Substitutions in a nanobody against a PAS domain-containing protein from Limimonas halophila

Target: MLSWSGMTTARAVMTVLNGPNPTQASTSGAAATASDDVVAEADLAAFLAYWRKLLAGDAWPRRADLDPVAIPRLLPHVMITKLTPDGRDRVRLAGTRIVDHLGFDPTGSDLHDDRDGRRFTDMCRRLNRHMYQAGAPIYAAGRHVSALGAARESREVVCPLSDSGDRADAAVRCVVFLGSNDPTAGRRDPAGEIVFVHPLALAA

Starting nanobody, numbered sequentially along its chain: QVQLQESGGGLVQAGGSLRLSCVASGRNISNDNMVWFRQAPGKERKFVAAINIVGTRYAESVKGRFTISRDNAKNTVHLQMNSLKPEDTAVYYCHSTDGVTQESYWGKGTQVTVSS

Backbone model:
Amino acid sequence: MLSWSGMTTARAVMTVLNGPNPTQASTSGAAATASDDVVAEADLAAFLAYWRKLLAGDAWPRRADLDPVAIPRLLPHVMITKLTPDGRDRVRLAGTRIVDHLGFDPTGSDLHDDRDGRRFTDMCRRLNRHMYQAGAPIYAAGRHVSALGAARESREVVCPLSDSGDRADAAVRCVVFLGSNDPTAGRRDPAGEIVFVHPLALAA
Amino acid sequence: QVQLQESGGGLVQAGGSLRLSCVASGRNISNDNMVWFRQAPGKERKFVAAINIVGTRYAESVKGRFTISRDNAKNTVHLQMNSLKPEDTAVYYCHSTDGVTQESYWGKGTQVTVSS
């Protein structure tokens, strides 16, 4: 079923996220698929609004200021990575939906050790580079392979955080996985590609 | 060697204006996350304003009075400060973060003093 509410929600998220030149263009309408997740793409706008609320009074939201009680419905979809001094991305926390997609808990692992460029962890590494280079949150979509071998699409917002207080040195993302975990479905889509990346304004 | 040099500080009466400049050498800052911080005596350093490729952001205490801008041809970031108040008195620091490497650099600071 083509979800018009999903397409409208994606347009609304992109409008809120990008301002007057919306990125609801042809890619969202034609490529949207139903998700079996309770958390929908519209919840990415709520996640971004939460991050923006934390920004008030600081150069960057601090990682320690994230409050699980404030976003309990989103937590299964959240992952936090830390940028190490040598430029690598180490996972500090991963929600259960991300663990289920990967087939293991990635906490403590280094995203740069992923040798299969088709997996979600390599996508996260590449999207983190886009976010750090923009110095701002991003809204992005990618195609990758799940633990069961299914080709899936993700939609996500990735936001900078700071432990230092003066620069972005960590990332928090909220991720919705679209499609099916059935390995025989969606095999025609290329895995491992970024579909889009849209840098987002720091404040509403 | 990357260097950031602030200028344009000084003494001004409340209600007055100053324009700070931060000139970078040793790297191109057009794609950096550029931030002004300030530090009053005995206080923690506080965020004032930021500019990067996606836009600008301001601390609530300076919104509507301060404007950050970038002149890429001169490799310079500016902070226009209007309607100055005594509580704006501080050393103002320019800070740059390289978007590719995430290395960061500080300027030496410029003093702003607003008298009543």
């Amino acid at each position: 079923m083509l979800s018009w509410s999903g397409m409208t929600t994606a347009r609304a998220v992109m409008t809120v996220l990008n301002g007057p030149n919306p990125t609801q263009a042809s890619t969202s309408g034609a490529a949207a698929t139903a998700s079996d997740d309770v958390v929908a793409e519209a919840d990415l706008a709520a996640f971004l609004a939460y991050w923006r609320k934390l920004l008030a009074g600081d150069a960057w939201p601090r990682r320690a200021d994230l409050d699980p009680v404030a976003i309990p419905r989103l937590l299964p979809h959240v992952m936090i990575t830390k940028l190490t001094p040598d430029g690598r991305d180490r996972v500090r926390l991963a929600g259960t939906r991300i663990v289920d997609h990967l087939g293991f808990d990635p906490t403590g692992s280094d995203l740069h050790d992923d040798r299969d460029g088709r997996r979600f962890t390599d996508m996260c590494r590449r999207l983190n580079r886009h976010m750090y280079q923009a110095g701002a949150p991003i809204y992005a979509a990618g195609r990758h392979v799940s633990a069961l071998g299914a080709a899936r699409e993700s939609r996500e917002v990735v936001c900078p955080l700071s432990d230092s207080g003066d620069r972005a040195d960590a990332a928090v993302r909220c991720v919705v996985f679209l499609g099916s975990n059935d390995p025989t479905a969606g095999r025609r889509d290329p895995a491992g590609e970024i579909v889009f990346v849209h840098p987002l304004a720091l404040a509403a | 060697q990357v260097q950031l040099q602030e200028s344009g500080g000084g003494l001004v009466q409340a209600g007055g204006s100053l324009r700070l400049s931060c000139v970078a050498s040793g790297r191109n800052i057009s794609n950096d996350n550029m931030v002004w911080f300030r530090q009053a005596p005995g206080k923690e350093r506080k965020f004032v304003a930021a500019i990067n490729i996606v836009g600008t952001r301001y601390a609530e205490s300076v919104k509507g009075r301060f404007t950050i801008s970038r002149d890429n041809a001169k490799n310079t970031v500016h902070l226009q400060m209007n309607s100055l108040k005594p509580e704006d008195t501080a050393v103002y620091y320019c800070h740059s973060t390289d978007g590719v490497t995430q290395e960061s650099y500080w300027g030496k600071g410029t003093q702003v003093t607003v008298s009543s």

The complexes are computed models, so every structure and outcome here is a prediction, not a measurement.

1. Do G to S at position 55, G to Y at 99 and V to E at 100 improve the starting binder's affinity? No, predicted affinity is far poorer. Originally, binder G99 makes a backbone hydrogen bond with target Q133, and binder V100 rests against that residue. The candidate has no reliable placement, leaving the cause unclear.

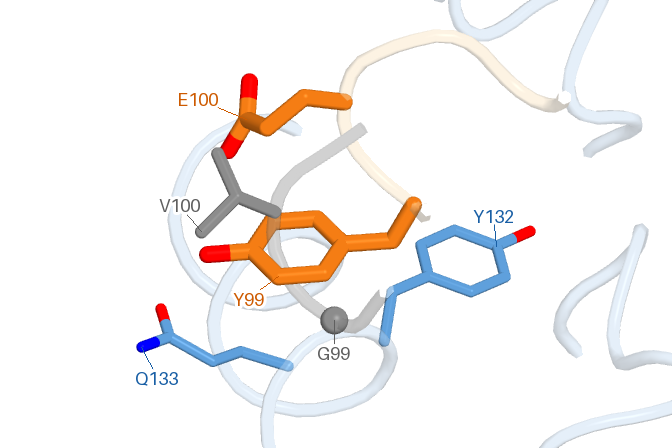
G to Y at 99 and V to E at 100 near target Y132 and Q133, with old side chains gray, new ones orange and target residues blue. In every panel, a dashed line is a polar contact in that particular model; the text follows the consensus of the predictions, so the two can differ.

2. What is your call on D to N at position 32, G to Y at 99 and V to E at 100: keep, cut or indifferent? Keep; predicted binding improves greatly, and this becomes the working design. The binder shifts, and its Y99 packs against target L83, Y132 and A168, hydrogen-bonding to the A168 backbone. Binder E100 forms a salt bridge with target R129 and a hydrogen bond with Q133. Added ring surface and charge pairing plausibly help, but candidate 1 shares both, so context matters: here binder G55 remains, and N32 grazes target Q133.

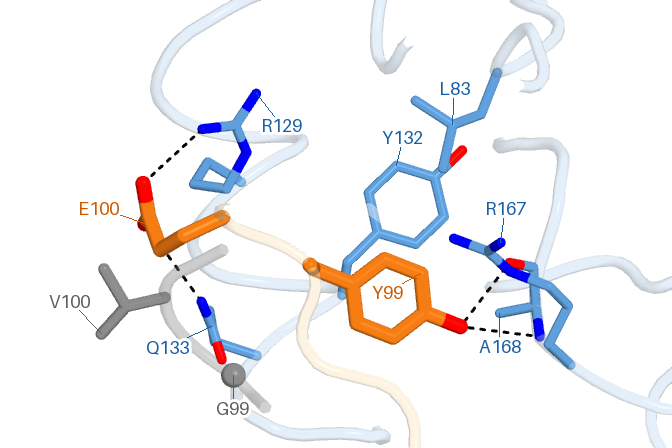
G to Y at 99 and V to E at 100 among target L83, R129, Y132, Q133 and A168.

3. How would you rate N to Y at position 33, I to F at 53 and T to R at 97? They hurt predicted binding badly, leaving no dependable pose. The old side chains lie against target G135, P199 and R167, respectively. Larger ones may crowd the interface, and binder R97 could repel target R167.

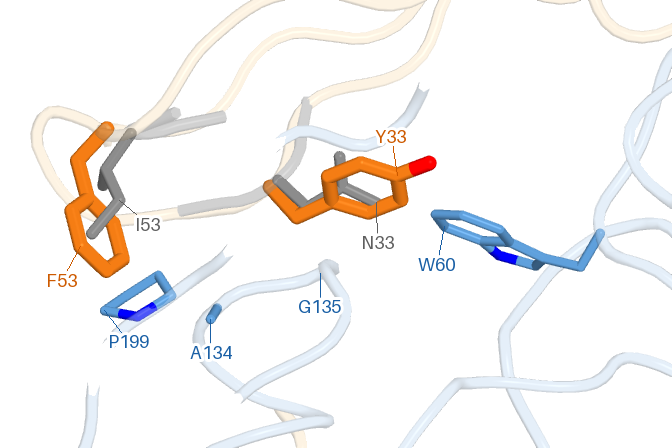
N to Y at 33 and I to F at 53 near target W60, G135 and P199.

4. Should N to Q at position 52, I to L at 53 and Y to M at 99 strengthen or weaken binding? They are predicted to weaken it greatly, and the placement becomes uncertain. Lengthening binder N52 may spoil its hydrogen bond to the target G135 backbone, while methionine lacks Y99's ring and hydroxyl.

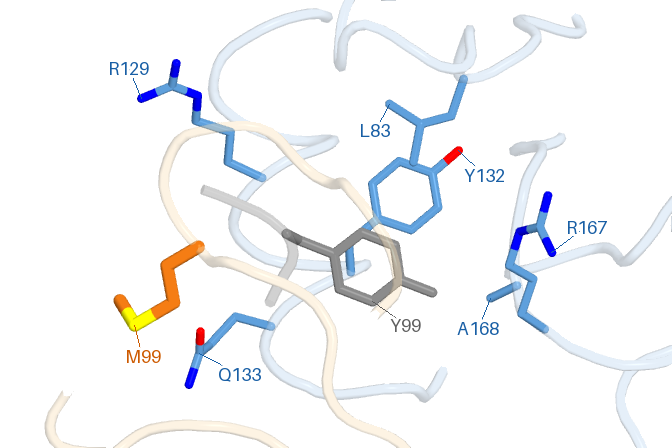
Y to M at 99 near target L83, Y132 and A168.

5. Do T to G at position 56 and T to I at 97 give better affinity than the working design has? No, computed affinity is poorer. Binder residue 56 has no lasting target contact either way, and residue 97 still leans on target R167. The contacts do not explain the loss.

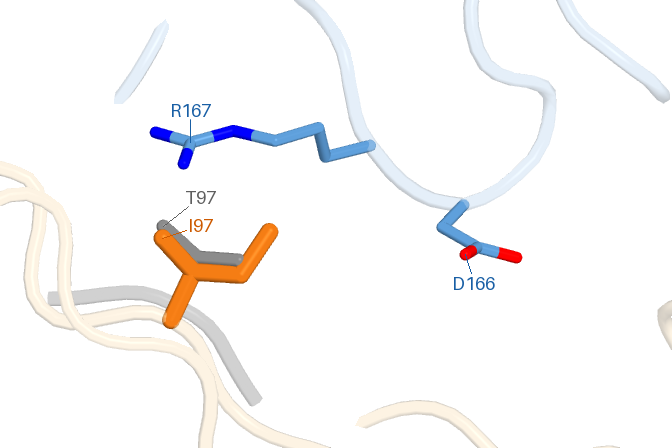
T to I at 97 beside target D166 and R167.

6. Would you keep or cut T to A at position 56, Y to K at 58 and T to I at 97? Cut; modelled binding worsens sharply, with no trustworthy pose. Of the original residues, only T97 steadily touches the target, at R167. The other two may support the binder's own structure.

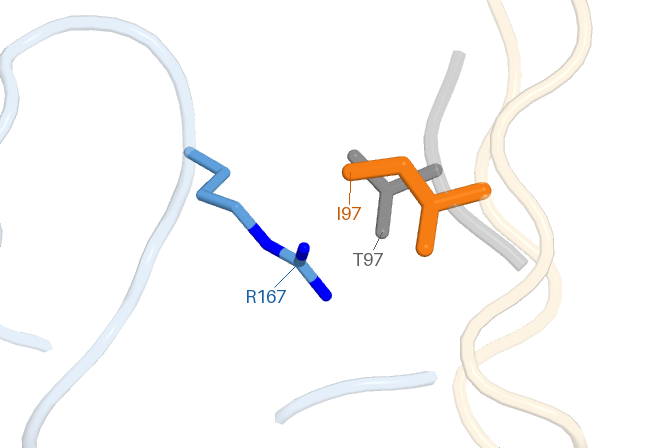
T to I at 97 beside target R167.

7. Do N to I at position 31 and Y to I at 99 help, hurt or do neither? They hurt predicted binding severely, and the complex is poorly defined. Binder N31 only brushes target Q133, so the likelier cost is losing Y99, whose reach toward target L83, Y132 and A168 isoleucine cannot match.

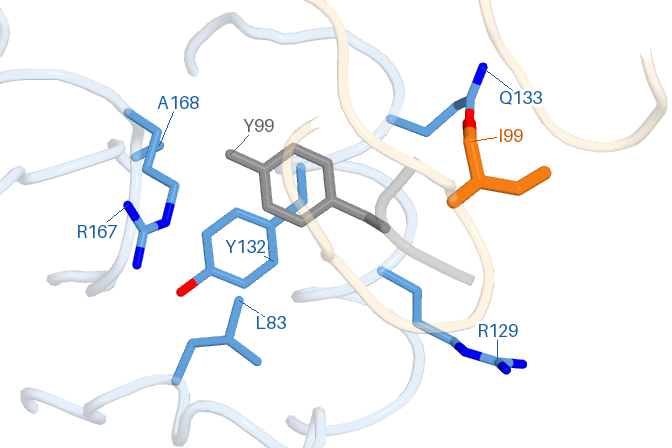
Y to I at 99 near target L83, Y132 and A168.

8. Is a candidate with G to S at position 55, R to K at 57 and E to R at 103 predicted to bind more strongly or weakly? More strongly, and it becomes the working design. Unlike glycine, binder S55 packs against target A201 and hydrogen-bonds to the L202 backbone. Binder K57 retains arginine's contacts with target L202 and the D58 backbone, adding L55. Binder residue 103 stays clear of the target. The extra CDR2 contacts probably help, and serine at 55, also in candidate 1, is evidently tolerated here.

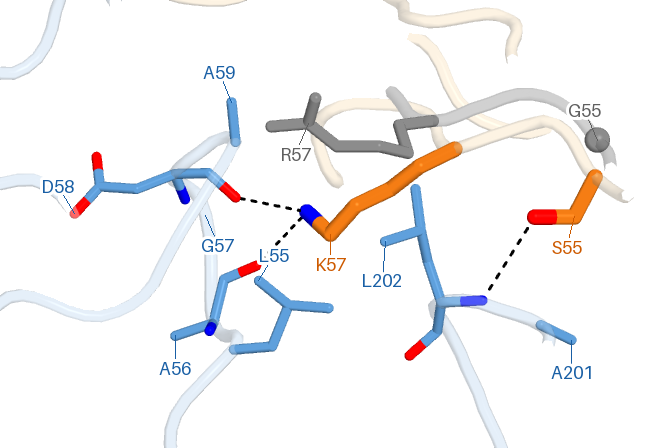
R to K at 57 and G to S at 55 near target L55, D58, A201 and L202.

9. Do V to W at position 54, Y to I at 99 and E to N at 100 raise affinity? No, predicted affinity is far poorer, and no convincing pose emerges. Binder V54's packing on target P199, E100's hydrogen bond to target Q133 and Y99's contacts are all at stake, so no single substitution can be blamed.

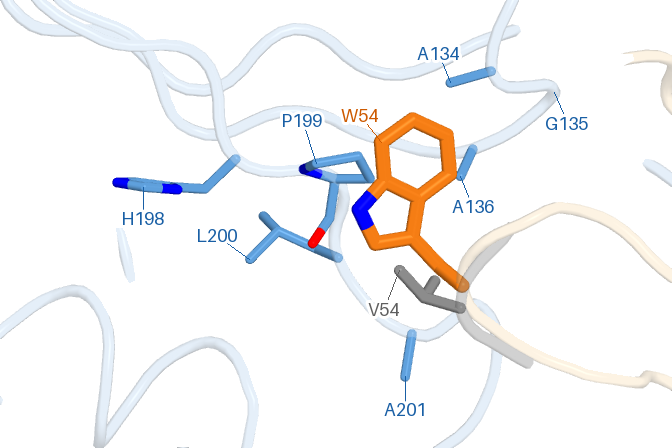
V to W at 54 near target A134, P199 and L200.

10. What is your call on N to I at position 33 and Q to S at 102? Keep; predicted binding improves, and both enter the working design. Where asparagine meets only target G135, binder I33 also packs against W60 and A134, largely nonpolar partners, and makes a backbone hydrogen bond with Q133. The smaller binder S102 gives up target G87, keeps its hydrogen bonds to R167 and adds one to the T84 backbone. Nearby, binder N52 moves its hydrogen bond from the target G135 backbone to that of A134.

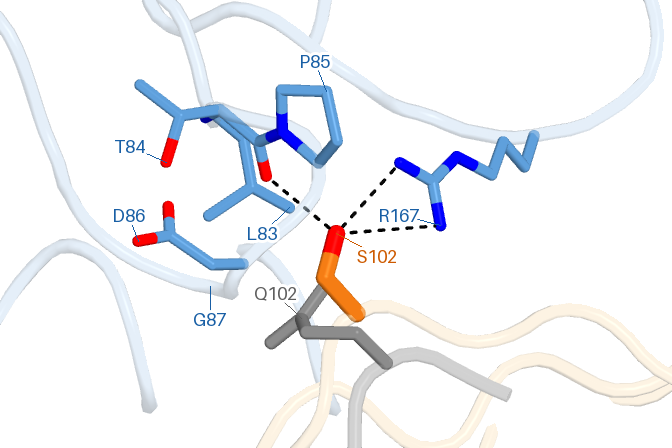
Q to S at 102 near target T84, G87 and R167.

11. How do you rate K to F at position 57 and S to H at 102? They hurt modelled binding greatly, leaving the binder's position unresolved. Phenylalanine cannot supply lysine's hydrogen bonds to the backbone of target D58 and A59, and histidine's rigid ring may disturb serine's bonds to target T84 and R167.

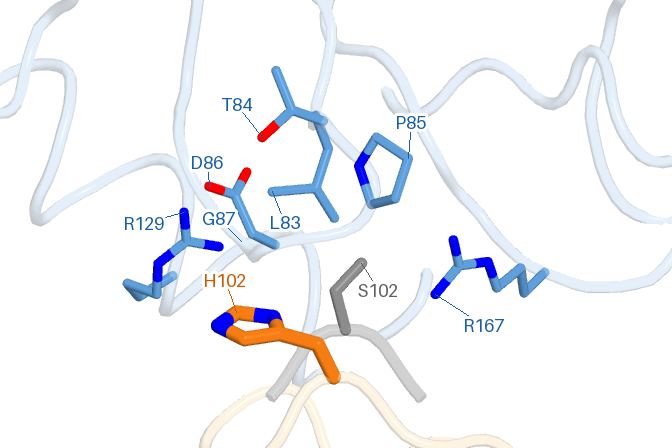
S to H at 102 near target T84, P85 and R167.

12. Should S to N at position 30, I to A at 53 and V to Y at 54 strengthen or weaken binding? They are predicted to strengthen it, and all three join the working design. Binder residues 30 and 53 make no steady target contact before or after. Binder V54 by now merely skims target A32, whereas Y54 lies against A134, P199 and L200 and hydrogen-bonds to the L200 backbone. A ring covering this nonpolar patch is the likeliest source of the gain.

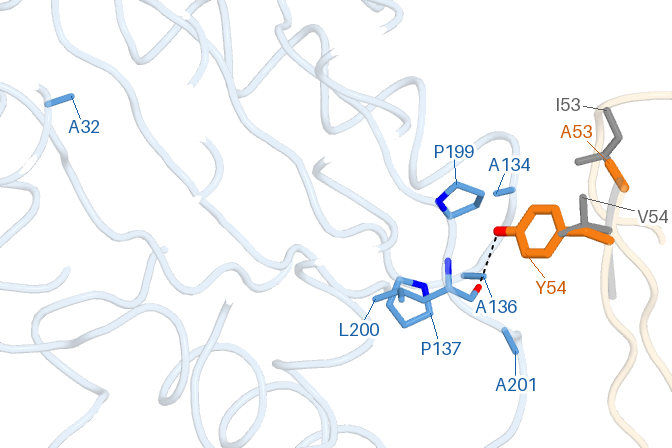
V to Y at 54 and I to A at 53 near target A134, P199 and L200.

13. Do I to L at position 33, Y to S at 54 and Y to W at 99 give better affinity? No, computed affinity is far poorer, without a credible pose. Serine removes the ring covering target P199 and L200, while leucine and tryptophan may fit less well against target W60 and Y132, respectively.

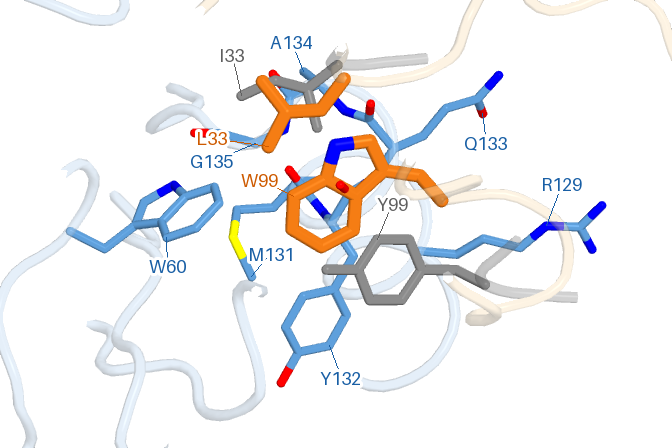
I to L at 33 and Y to W at 99 near target W60, Y132 and A134.

14. Would you keep or cut N to W at position 32, V to L at 35 and Y to R at 99? Cut; predicted binding worsens greatly. Binder W32 still only grazes target Q133, and L35 packs more fully on target W60. But binder R99 retains only target Y132, losing L83 and the A168 hydrogen bond. Binder R45 also loses its salt bridge to target D166, and Y54 its packing on target L200. These losses apparently outweigh the gains.

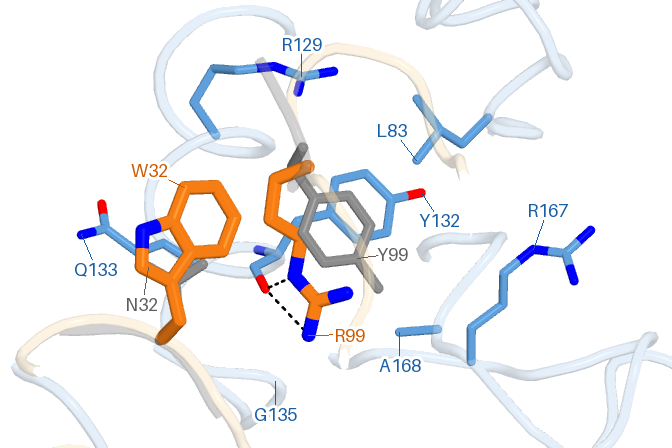
Y to R at 99 and N to W at 32 near target L83, Y132, Q133 and A168.

15. Do I to G at position 33, N to K at 52 and Y to D at 54 help or hurt? They hurt predicted binding badly, and the model finds no settled placement. All three original residues pack against target A134. Removing one side chain and putting charges on the other two probably suits this nonpolar surface poorly.

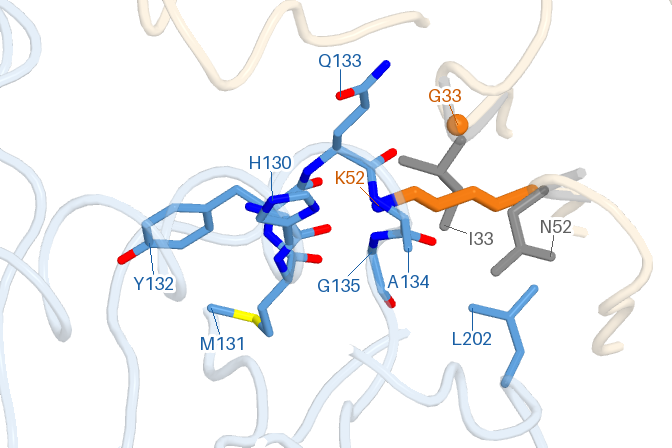
I to G at 33 and N to K at 52 near target A134, G135 and L202.

The best design is candidate 12, which carries the substitutions of candidates 2, 8, 10 and 12 and is predicted to bind far better than the start.

Its sequence: QVQLQESGGGLVQAGGSLRLSCVASGRNINNNIMVWFRQAPGKERKFVAAINAYSTKYAESVKGRFTISRDNAKNTVHLQMNSLKPEDTAVYYCHSTDYETSRSYWGKGTQVTVSS

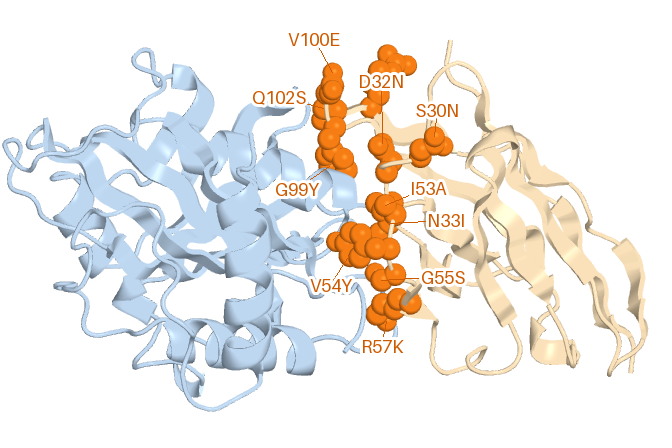
The final complex, with the target pale blue, the binder pale orange and side chains that differ from the start as orange spheres.

What does this target want from a binder? The predictions favor nonpolar packing combined with hydrogen bonds to the target's backbone. That means isoleucine at binder position 33 against target W60 and A134, tyrosine at 54 over target P199 and L200, and tyrosine at 99 against target L83 and Y132. They favor compact polar residues at binder 52, 55 and 102, bonding to the backbone of target A134, L202 and P85, and a long, flexible donor at 57 for the target D58 backbone. The binder's framework contributes too: F47 meets target D58 and A59, while F37, R45 and W106 gather around target D166.

The predictions discourage replacing either tyrosine, putting rings at binder 57 or 102, and adding charge at 52, 54 or 97. Since every candidate combines substitutions, these preferences for individual positions remain inferences.